Interviewer: How does a nanobody grip a site where greasy leucines and aromatic rings lie among charged side chains, each needing a different kind of partner? The target is an SPP1 gp7 family phage head morphogenesis protein from Ligilactobacillus ruminis.

Its sequence is MPTLPAHPNCRCALSAYWKDEKSNVEVARLKRKKNTEKRVTINKEKQRKLIAEFRKNGGKVWQDAEAEAYLKKKGANAIVLSEDLIALKNKPTISEVLEELYHVKQFRDGKIDLTNVSRYKAEIEAQNYLLSVKNLYNIPKEEILETKANLQYWKERLKNEKNRNY

The starting nanobody is QVQLQESGGGVVGPGGSLRLACAFSGRTSSLKIMAWFRQTPGEERDFVAAIKTGDGSTSYGDFVEGRFTITRDNAKNTVNLQMNFLKPEDTADYYCAAGLGTGWRYALDYWGQGTQVTVSS

Modelled complex:
Amino acid sequence: MPTLPAHPNCRCALSAYWKDEKSNVEVARLKRKKNTEKRVTINKEKQRKLIAEFRKNGGKVWQDAEAEAYLKKKGANAIVLSEDLIALKNKPTISEVLEELYHVKQFRDGKIDLTNVSRYKAEIEAQNYLLSVKNLYNIPKEEILETKANLQYWKERLKNEKNRNY
Amino acid sequence: QVQLQESGGGVVGPGGSLRLACAFSGRTSSLKIMAWFRQTPGEERDFVAAIKTGDGSTSYGDFVEGRFTITRDNAKNTVNLQMNFLKPEDTADYYCAAGLGTGWRYALDYWGQGTQVTVSS
């Protein structure tokens, strides 16, 4: 696993990735615990099966205690670090694994750039993917509810961004 | 650790030019992307420009419209943003950033303090 340097207390980092903390519905969604009331994690055998193709193609999963600290600092449940590296919690949900694998595919397909519009569209696409495979992977109802809430959130972010003056 | 320091901000008239510089120090060899963002108060941060350390490829936010150029100077360990034909709408705090991965989902791991660009009418 690559060694990740410590990030100084930069106010820009707080706004760069997790600006979500300031959305109009952010507090209600963060405090709504219905779809996170009981976090259902997947065992290591199921994780291995899900990520087998990624690893066969040279992908690496960063998943130790340092990865969890990194994710917590970034305010994220999982992160794609490169086309060949993802960070996951030690005990992820099935949606967390599937979503990051989908984001790897988006990255490899050249769908990802650093603009807000591209980011919001990519997030919407990932949530729709999770909904499309919910029965295939027996995704728990609580995660499906969270995915639907996230889908609505990103759609609102996209709408607001398209209405901005530059 | 990697530390970033912006410089070159200031006040300029419409149509003018500025060159921003971002100096990198520390362990920079693992960085995959170096970028500029900007932010005005009350708005979401906007992507300005990025350069990949591997192949030198660049990308720009749509609002740039060919007016800005990102370059990397390995000898000086800097990344520069040449800003031409500046408009009042370009007034913002400009931040350099760098990360271990590429793409929008990667948290850019390192951020500078920002440098103000003001384009006065």

Designer: Plausible as they may be, all the structures and binding effects here are computed, not measured. At the start, binder framework residues Glu43, Glu44 and Asp46 form salt bridges with target arginines, while binder Phe37 and Phe47 rest against target Leu114. In the binder's CDR3 loop, Trp104 lies against target His103, Arg119, Ala122 and Glu123, and the loop's Arg105 and Asp109 both find opposite charges. This design is our first baseline.

Interviewer: What happens with Leu108 to Tyr plus Asp109 to His, in CDR3?

Designer: Computed binding goes down sharply, so the baseline stays. Binder Leu108 only grazes target Lys74, but Asp109 forms a salt bridge with that lysine and a hydrogen bond with target Tyr70. Losing the acid may hurt, as may the bulkier tyrosine. The mutant cannot be placed reliably, and neither substitution can be blamed alone.

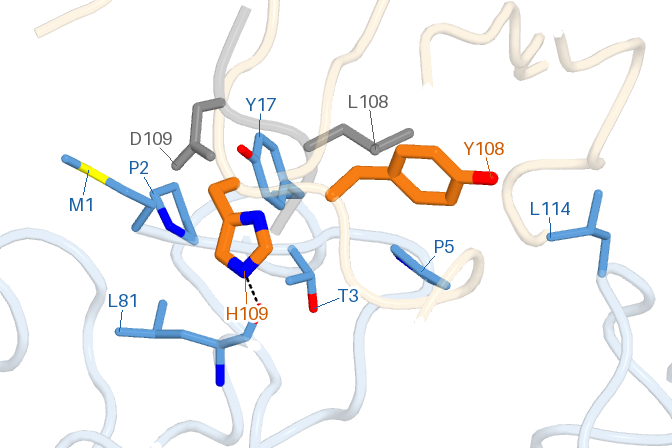
Leu108 to Tyr and Asp109 to His, with old side chains gray, new ones orange, and target residues including Tyr17, Leu81 and Leu114 blue. The close-ups each come from a single predicted structure, whose polar contacts are dashed; the text counts only contacts that most of the models share.

Interviewer: And Ala50 to Met, in CDR2?

Designer: The predicted effect is negative, and alanine stays. It sits just within reach of target Leu114. Methionine might be too long for that space, but there is no dependable model of the complex to show it.

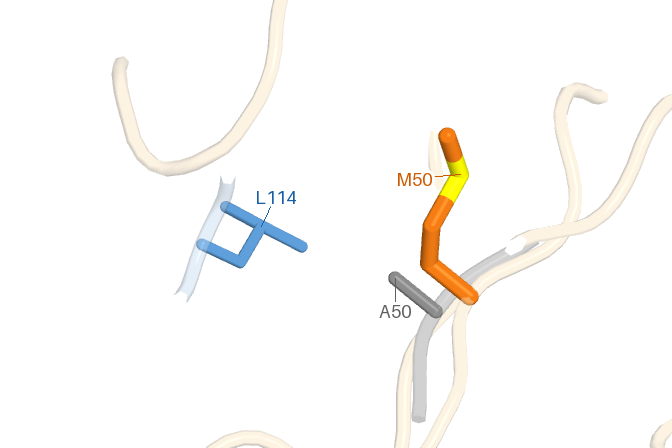
Ala50 to Met, shown with target Leu114.

Interviewer: What about Leu100 to Glu, in CDR3?

Designer: Computed binding is about level, and the substitution is not kept. Leucine only brushes target Leu81, and glutamate finds no lasting partner, suggesting that this side chain contributes little. As the binder shifts, its Asp46 gains a hydrogen bond to target Asn116, while its Trp104 leaves target Glu123.

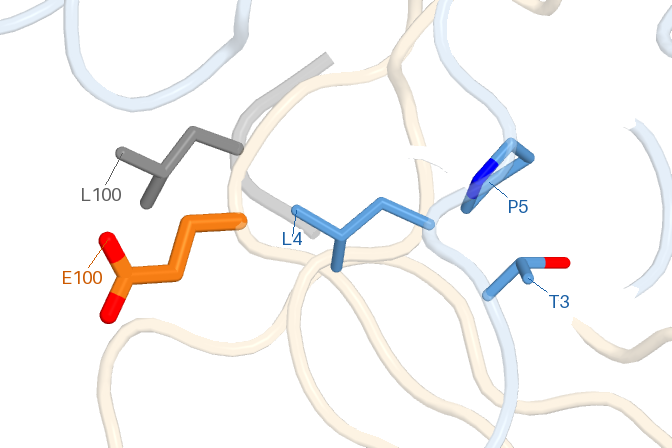
Leu100 to Glu, with target Thr3, Leu4 and Pro5.

Interviewer: How does Ala35 to Gly in CDR1 fare together with Gly103 to Lys in CDR3?

Designer: Computed binding goes down, so both are dropped. Both original residues lightly touch target Leu114, and Gly103 also skims target Phe107. The mutant has no trustworthy placement. Lysine may bring unwanted bulk and charge to these nonpolar neighbours, or the new glycine may loosen the nanobody's fold.

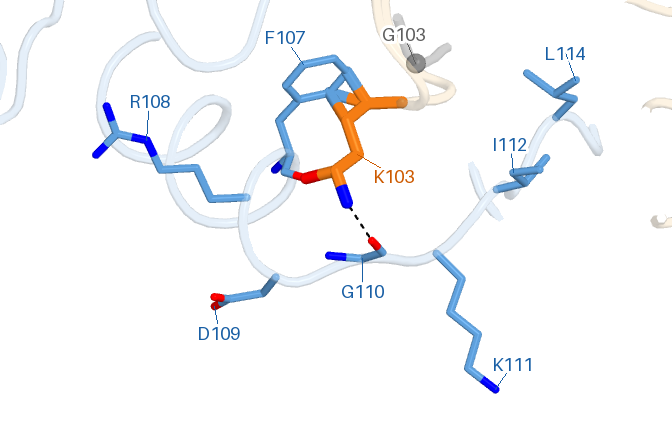
Gly103 to Lys, with target residues including Phe107, Ile112 and Leu114.

Interviewer: Suppose the substitution is Trp104 to Tyr, in CDR3.

Designer: Its predicted effect is negative, and tryptophan remains. The broad indole ring spans target His103, Arg119, Ala122 and Glu123. Tyrosine's single ring plausibly covers less of that helical surface, though the mutant's position is too uncertain to tell.

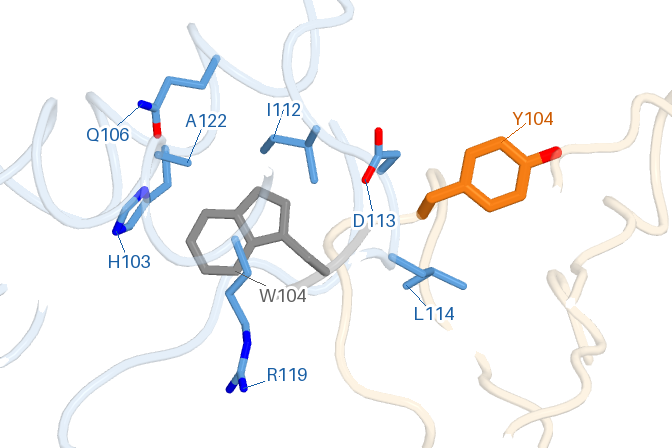
Trp104 to Tyr, laid onto the earlier design's pose, with target His103, Arg119 and Ala122.

Interviewer: What comes of Arg105 to Phe with Tyr106 to Asp, further along the loop?

Designer: Computed binding goes up, and this mutant becomes the baseline. Binder Arg105 gives up salt bridges with target Glu99, Glu100 and Glu123 and a hydrogen bond to target His103, while phenylalanine merely skims target Leu114, Asn116 and Arg119. But where Tyr106 hardly reaches target Ile79, Asp106 rests against target His7 and pairs with target Arg119. The binder moves, and its Glu44 loses a hydrogen bond to target Tyr120. The new charge pair may outweigh these losses, though this mutant cannot separate the two substitutions.

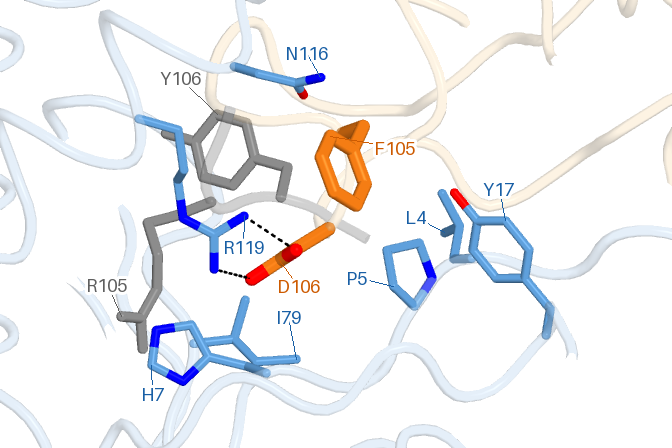
Arg105 to Phe and Tyr106 to Asp, with target His7, Ile79, Asn116 and Arg119.

Interviewer: From that baseline, what does Asp109 to Ser do?

Designer: Computed binding hardly changes, so aspartate stays. Serine loses the bonds to target Tyr70 and Lys74. In the shifted complex, binder Ile33, Lys52 and Ser59 meet target Ile112 in place of binder Trp104, which may compensate.

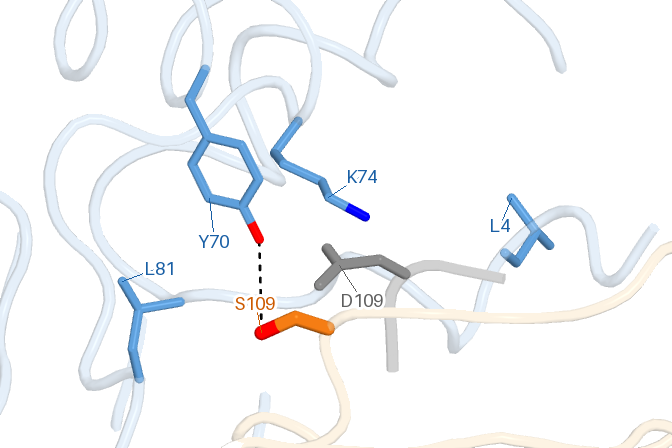
Asp109 to Ser, with target Tyr70, Lys74 and Leu81.

Interviewer: And Ile33 to Phe in CDR1, combined with Phe105 to Tyr?

Designer: The predicted effect is negative, and neither is retained. Either residue at binder position 33 only grazes target Leu114. Tyr105 is as loosely engaged as phenylalanine, brushing target Leu114 and Arg157. These faint contacts do not explain the decline.

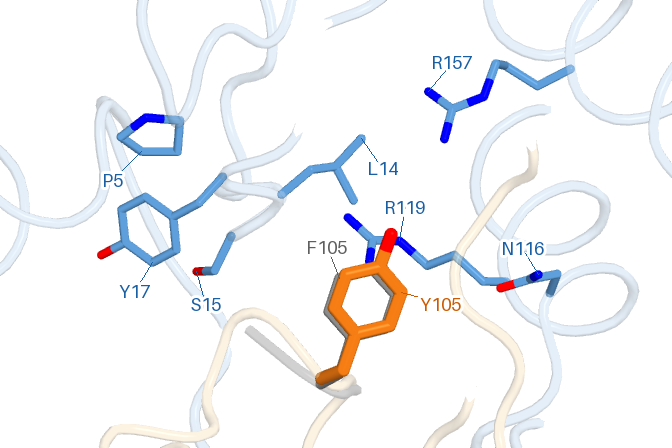
Phe105 to Tyr, with target Asn116, Arg119 and Arg157.

Interviewer: What if two CDR3 acids change together, Asp106 to Phe and Asp109 to Val?

Designer: The predicted effect is roughly neutral, leaving the baseline in place. Their salt bridges to target Arg119 and Lys74 vanish, and valine has no consistent contact. However, the binder repositions: its Phe106 meets target Phe107, its Lys52 and Ser59 engage target Ile112, and its Glu44 regains target Tyr120. New packing and hydrogen bonds seem to offset the lost charge pairs.

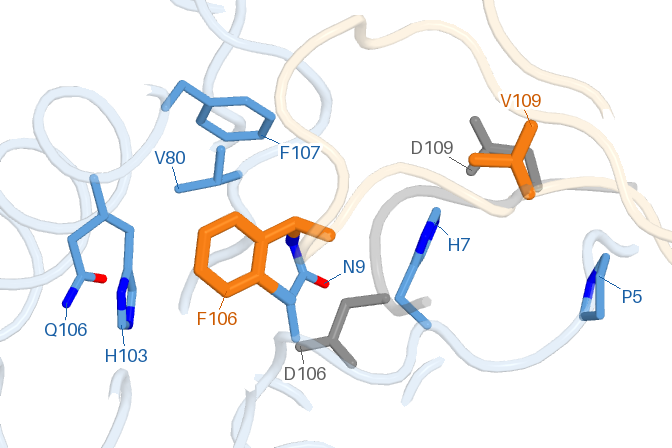
Asp106 to Phe and Asp109 to Val, with the old binder laid onto the new pose and target His7, His103 and Phe107.

Interviewer: How about Gly103 to Ser alongside Trp104 to Tyr?

Designer: Computed binding holds about steady, and neither is carried forward. Where glycine makes only glancing contacts, serine lies against target Val80 and Phe107 and hydrogen bonds to the target backbone at Val80 and Leu81. Tyrosine keeps tryptophan's packing with target His103 and Ile112, loses target Phe107, Arg119 and Ala122, and hydrogen bonds to target His103 and Gln106. Binder Phe105 shifts onto target Arg119. Serine may make up for the smaller ring, but the baseline also differs from that of the earlier tyrosine mutant.

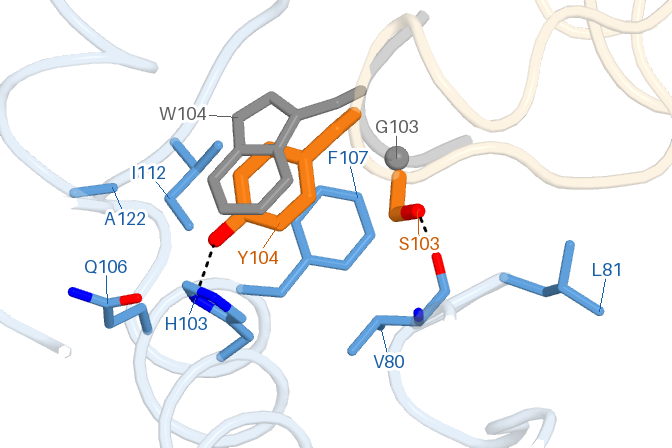
Gly103 to Ser and Trp104 to Tyr, with target Val80, Leu81, His103 and Gln106.

Interviewer: What does Asp106 to Leu do by itself?

Designer: The predicted effect is strongly negative, so aspartate stays. Leucine has a similar branched shape but cannot pair with target Arg119, and it only skims target Cys10 and Leu81. Binder Trp104 also slips off target Phe107. Binder Glu44 recovers its bond to target Tyr120, apparently too little compensation.

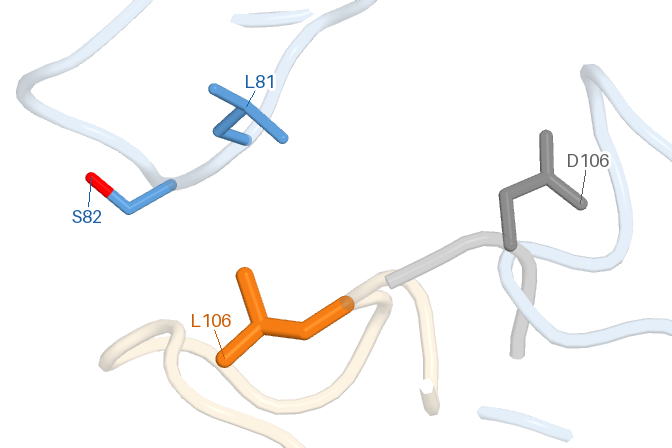
Asp106 to Leu, with the old binder laid onto the new pose and target Leu81 and Ser82.

Interviewer: And Leu108 to Pro?

Designer: Computed binding goes down steeply, and leucine is retained. Either residue scarcely reaches target Lys74, so the damage looks indirect. Proline restricts the backbone and may reshape the loop: binder Asp106 loses target Arg119, and binder Trp104 trades target His103 for Leu114. Binder Phe105 settles against target His103 and Ile112 without rescuing the mutant.

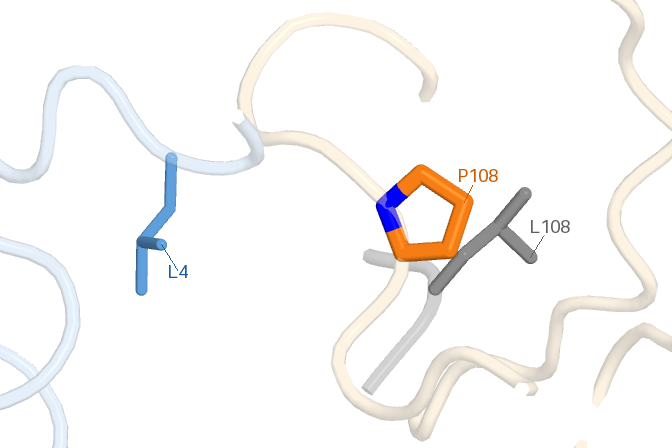
Leu108 to Pro, shown with target Leu4.

Interviewer: What follows from Gly101 to Met, also in CDR3?

Designer: Computed binding is essentially unchanged, as is the baseline. Glycine just brushes target Leu81, whereas methionine lies against target Leu81 and Leu85. The chemistry matches, but the cost of ordering a flexible chain may cancel the gain.

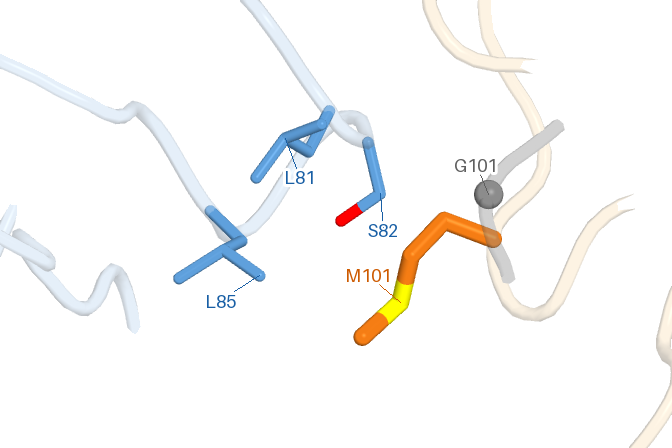
Gly101 to Met, with target Leu81, Ser82 and Leu85.

Interviewer: How does Asp106 to Gln compare?

Designer: Computed binding goes down, and aspartate stays. Glutamine is polar but neutral, and exchanges the salt bridge for faint contacts with target Leu14, Tyr17 and Leu81. Although binder Glu44 regains target Tyr120, binder Trp104 loses target His103 and Ile112, and binder Asp109 loses its hydrogen bond to target Tyr70. Polarity alone seems a poor replacement for charge here.

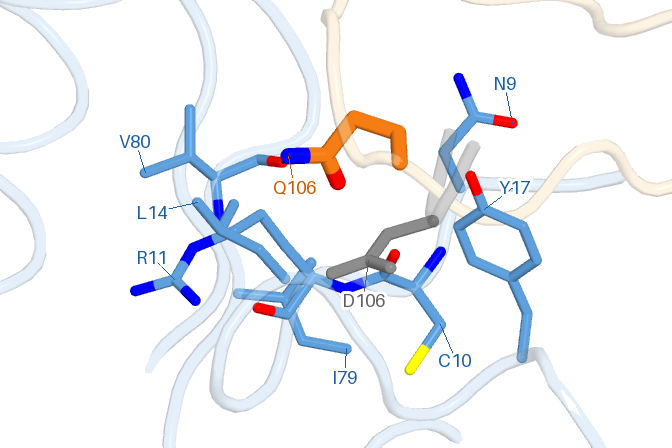
Asp106 to Gln, with target Leu14, Tyr17 and Ile79.

Interviewer: What about Gly103 to Leu?

Designer: The predicted effect is negative, so glycine remains. Leucine presses against target Val80, Leu81, Ser82 and Phe107, where glycine touches little, so the contacts alone do not explain it. Perhaps the loop needs a small residue here, which would fit the serine and lysine mutants too.

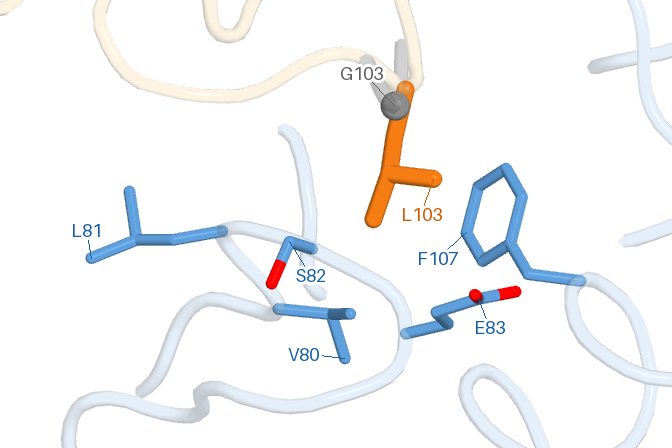
Gly103 to Leu, with target Val80, Leu81, Ser82 and Phe107.

Interviewer: And Gly101 to Trp?

Designer: The predicted effect is positive, and Trp101 joins the baseline. In place of glycine's slight contact, it covers target Leu81 and Leu85 and reaches target Tyr70. Methionine covers only the leucines, so a broad, rigid ring that also meets the tyrosine may make the difference. The accompanying shift costs binder Glu43 its packing against target Arg164.

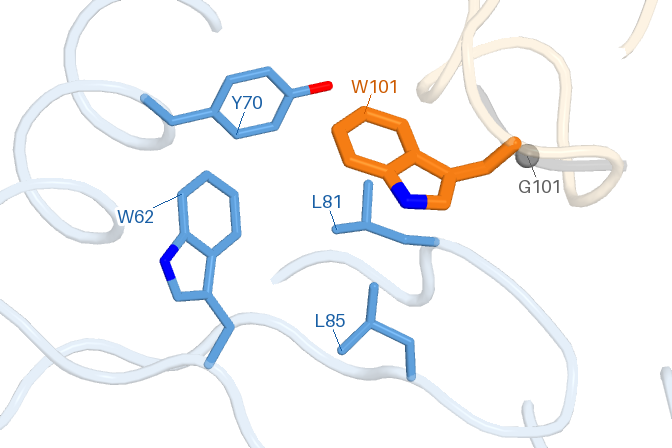
Gly101 to Trp, with target Trp62, Tyr70, Leu81 and Leu85.

Interviewer: What happens with Phe105 to Glu?

Designer: Computed binding goes up, and the substitution is kept. In this baseline phenylalanine leans on target Arg119, while glutamate only grazes target Leu114 and forms no salt bridge. The binder shifts, and its Trp104 gains target Val80. The benefit may come from better seating of that tryptophan, or from longer-range attraction to the arginine.

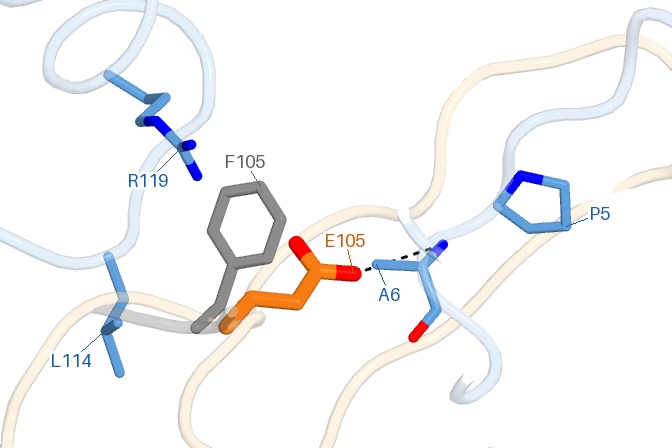
Phe105 to Glu, with target Pro5, Ala6, Leu114 and Arg119.

Interviewer: Which design comes out best overall?

Designer: The one carrying Gly101 to Trp, Arg105 to Glu and Tyr106 to Asp. Its computed binding is far above the starting design's, and its interface is modelled with confidence.

Its sequence is QVQLQESGGGVVGPGGSLRLACAFSGRTSSLKIMAWFRQTPGEERDFVAAIKTGDGSTSYGDFVEGRFTITRDNAKNTVNLQMNFLKPEDTADYYCAAGLWTGWEDALDYWGQGTQVTVSS

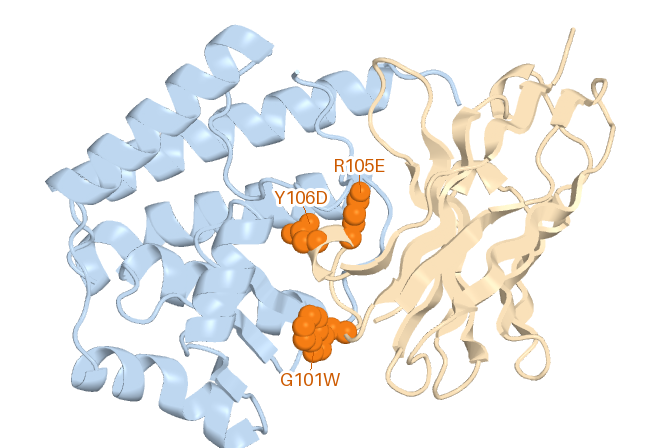
The whole final complex, with the target pale blue, the binder pale orange and side chains that differ from the start as orange spheres.

Interviewer: So what does this target want from a binder?

Designer: The predictions favor large aromatic rings at two CDR3 positions. Binder Trp101 covers target Tyr70, Leu81 and Leu85, while binder Trp104 spans target Val80, His103, Phe107, Ile112, Arg119 and Ala122. Between them, a small residue suits binder position 103, whose backbone hydrogen bonds to target Leu81.

They also favor acids nearby: glutamate over phenylalanine at binder position 105, and Asp106 facing target Arg119. Binder Asp109 engages target Tyr70 and Lys74, although serine does about as well. The unvaried framework supplies more of both chemistries, with Glu43, Glu44 and Asp46 pairing with target Arg157 or Arg164, Phe47 on target Leu114, and Phe63 on target Tyr166.

In the binder, the predictions argue against proline at 108, methionine at 50, bulk at 103, and shrinking Trp104 or neutralizing Asp106 without compensating contacts. They favor broad rings on the nonpolar patches and acids toward the arginines, on a loop shaped to present both at once.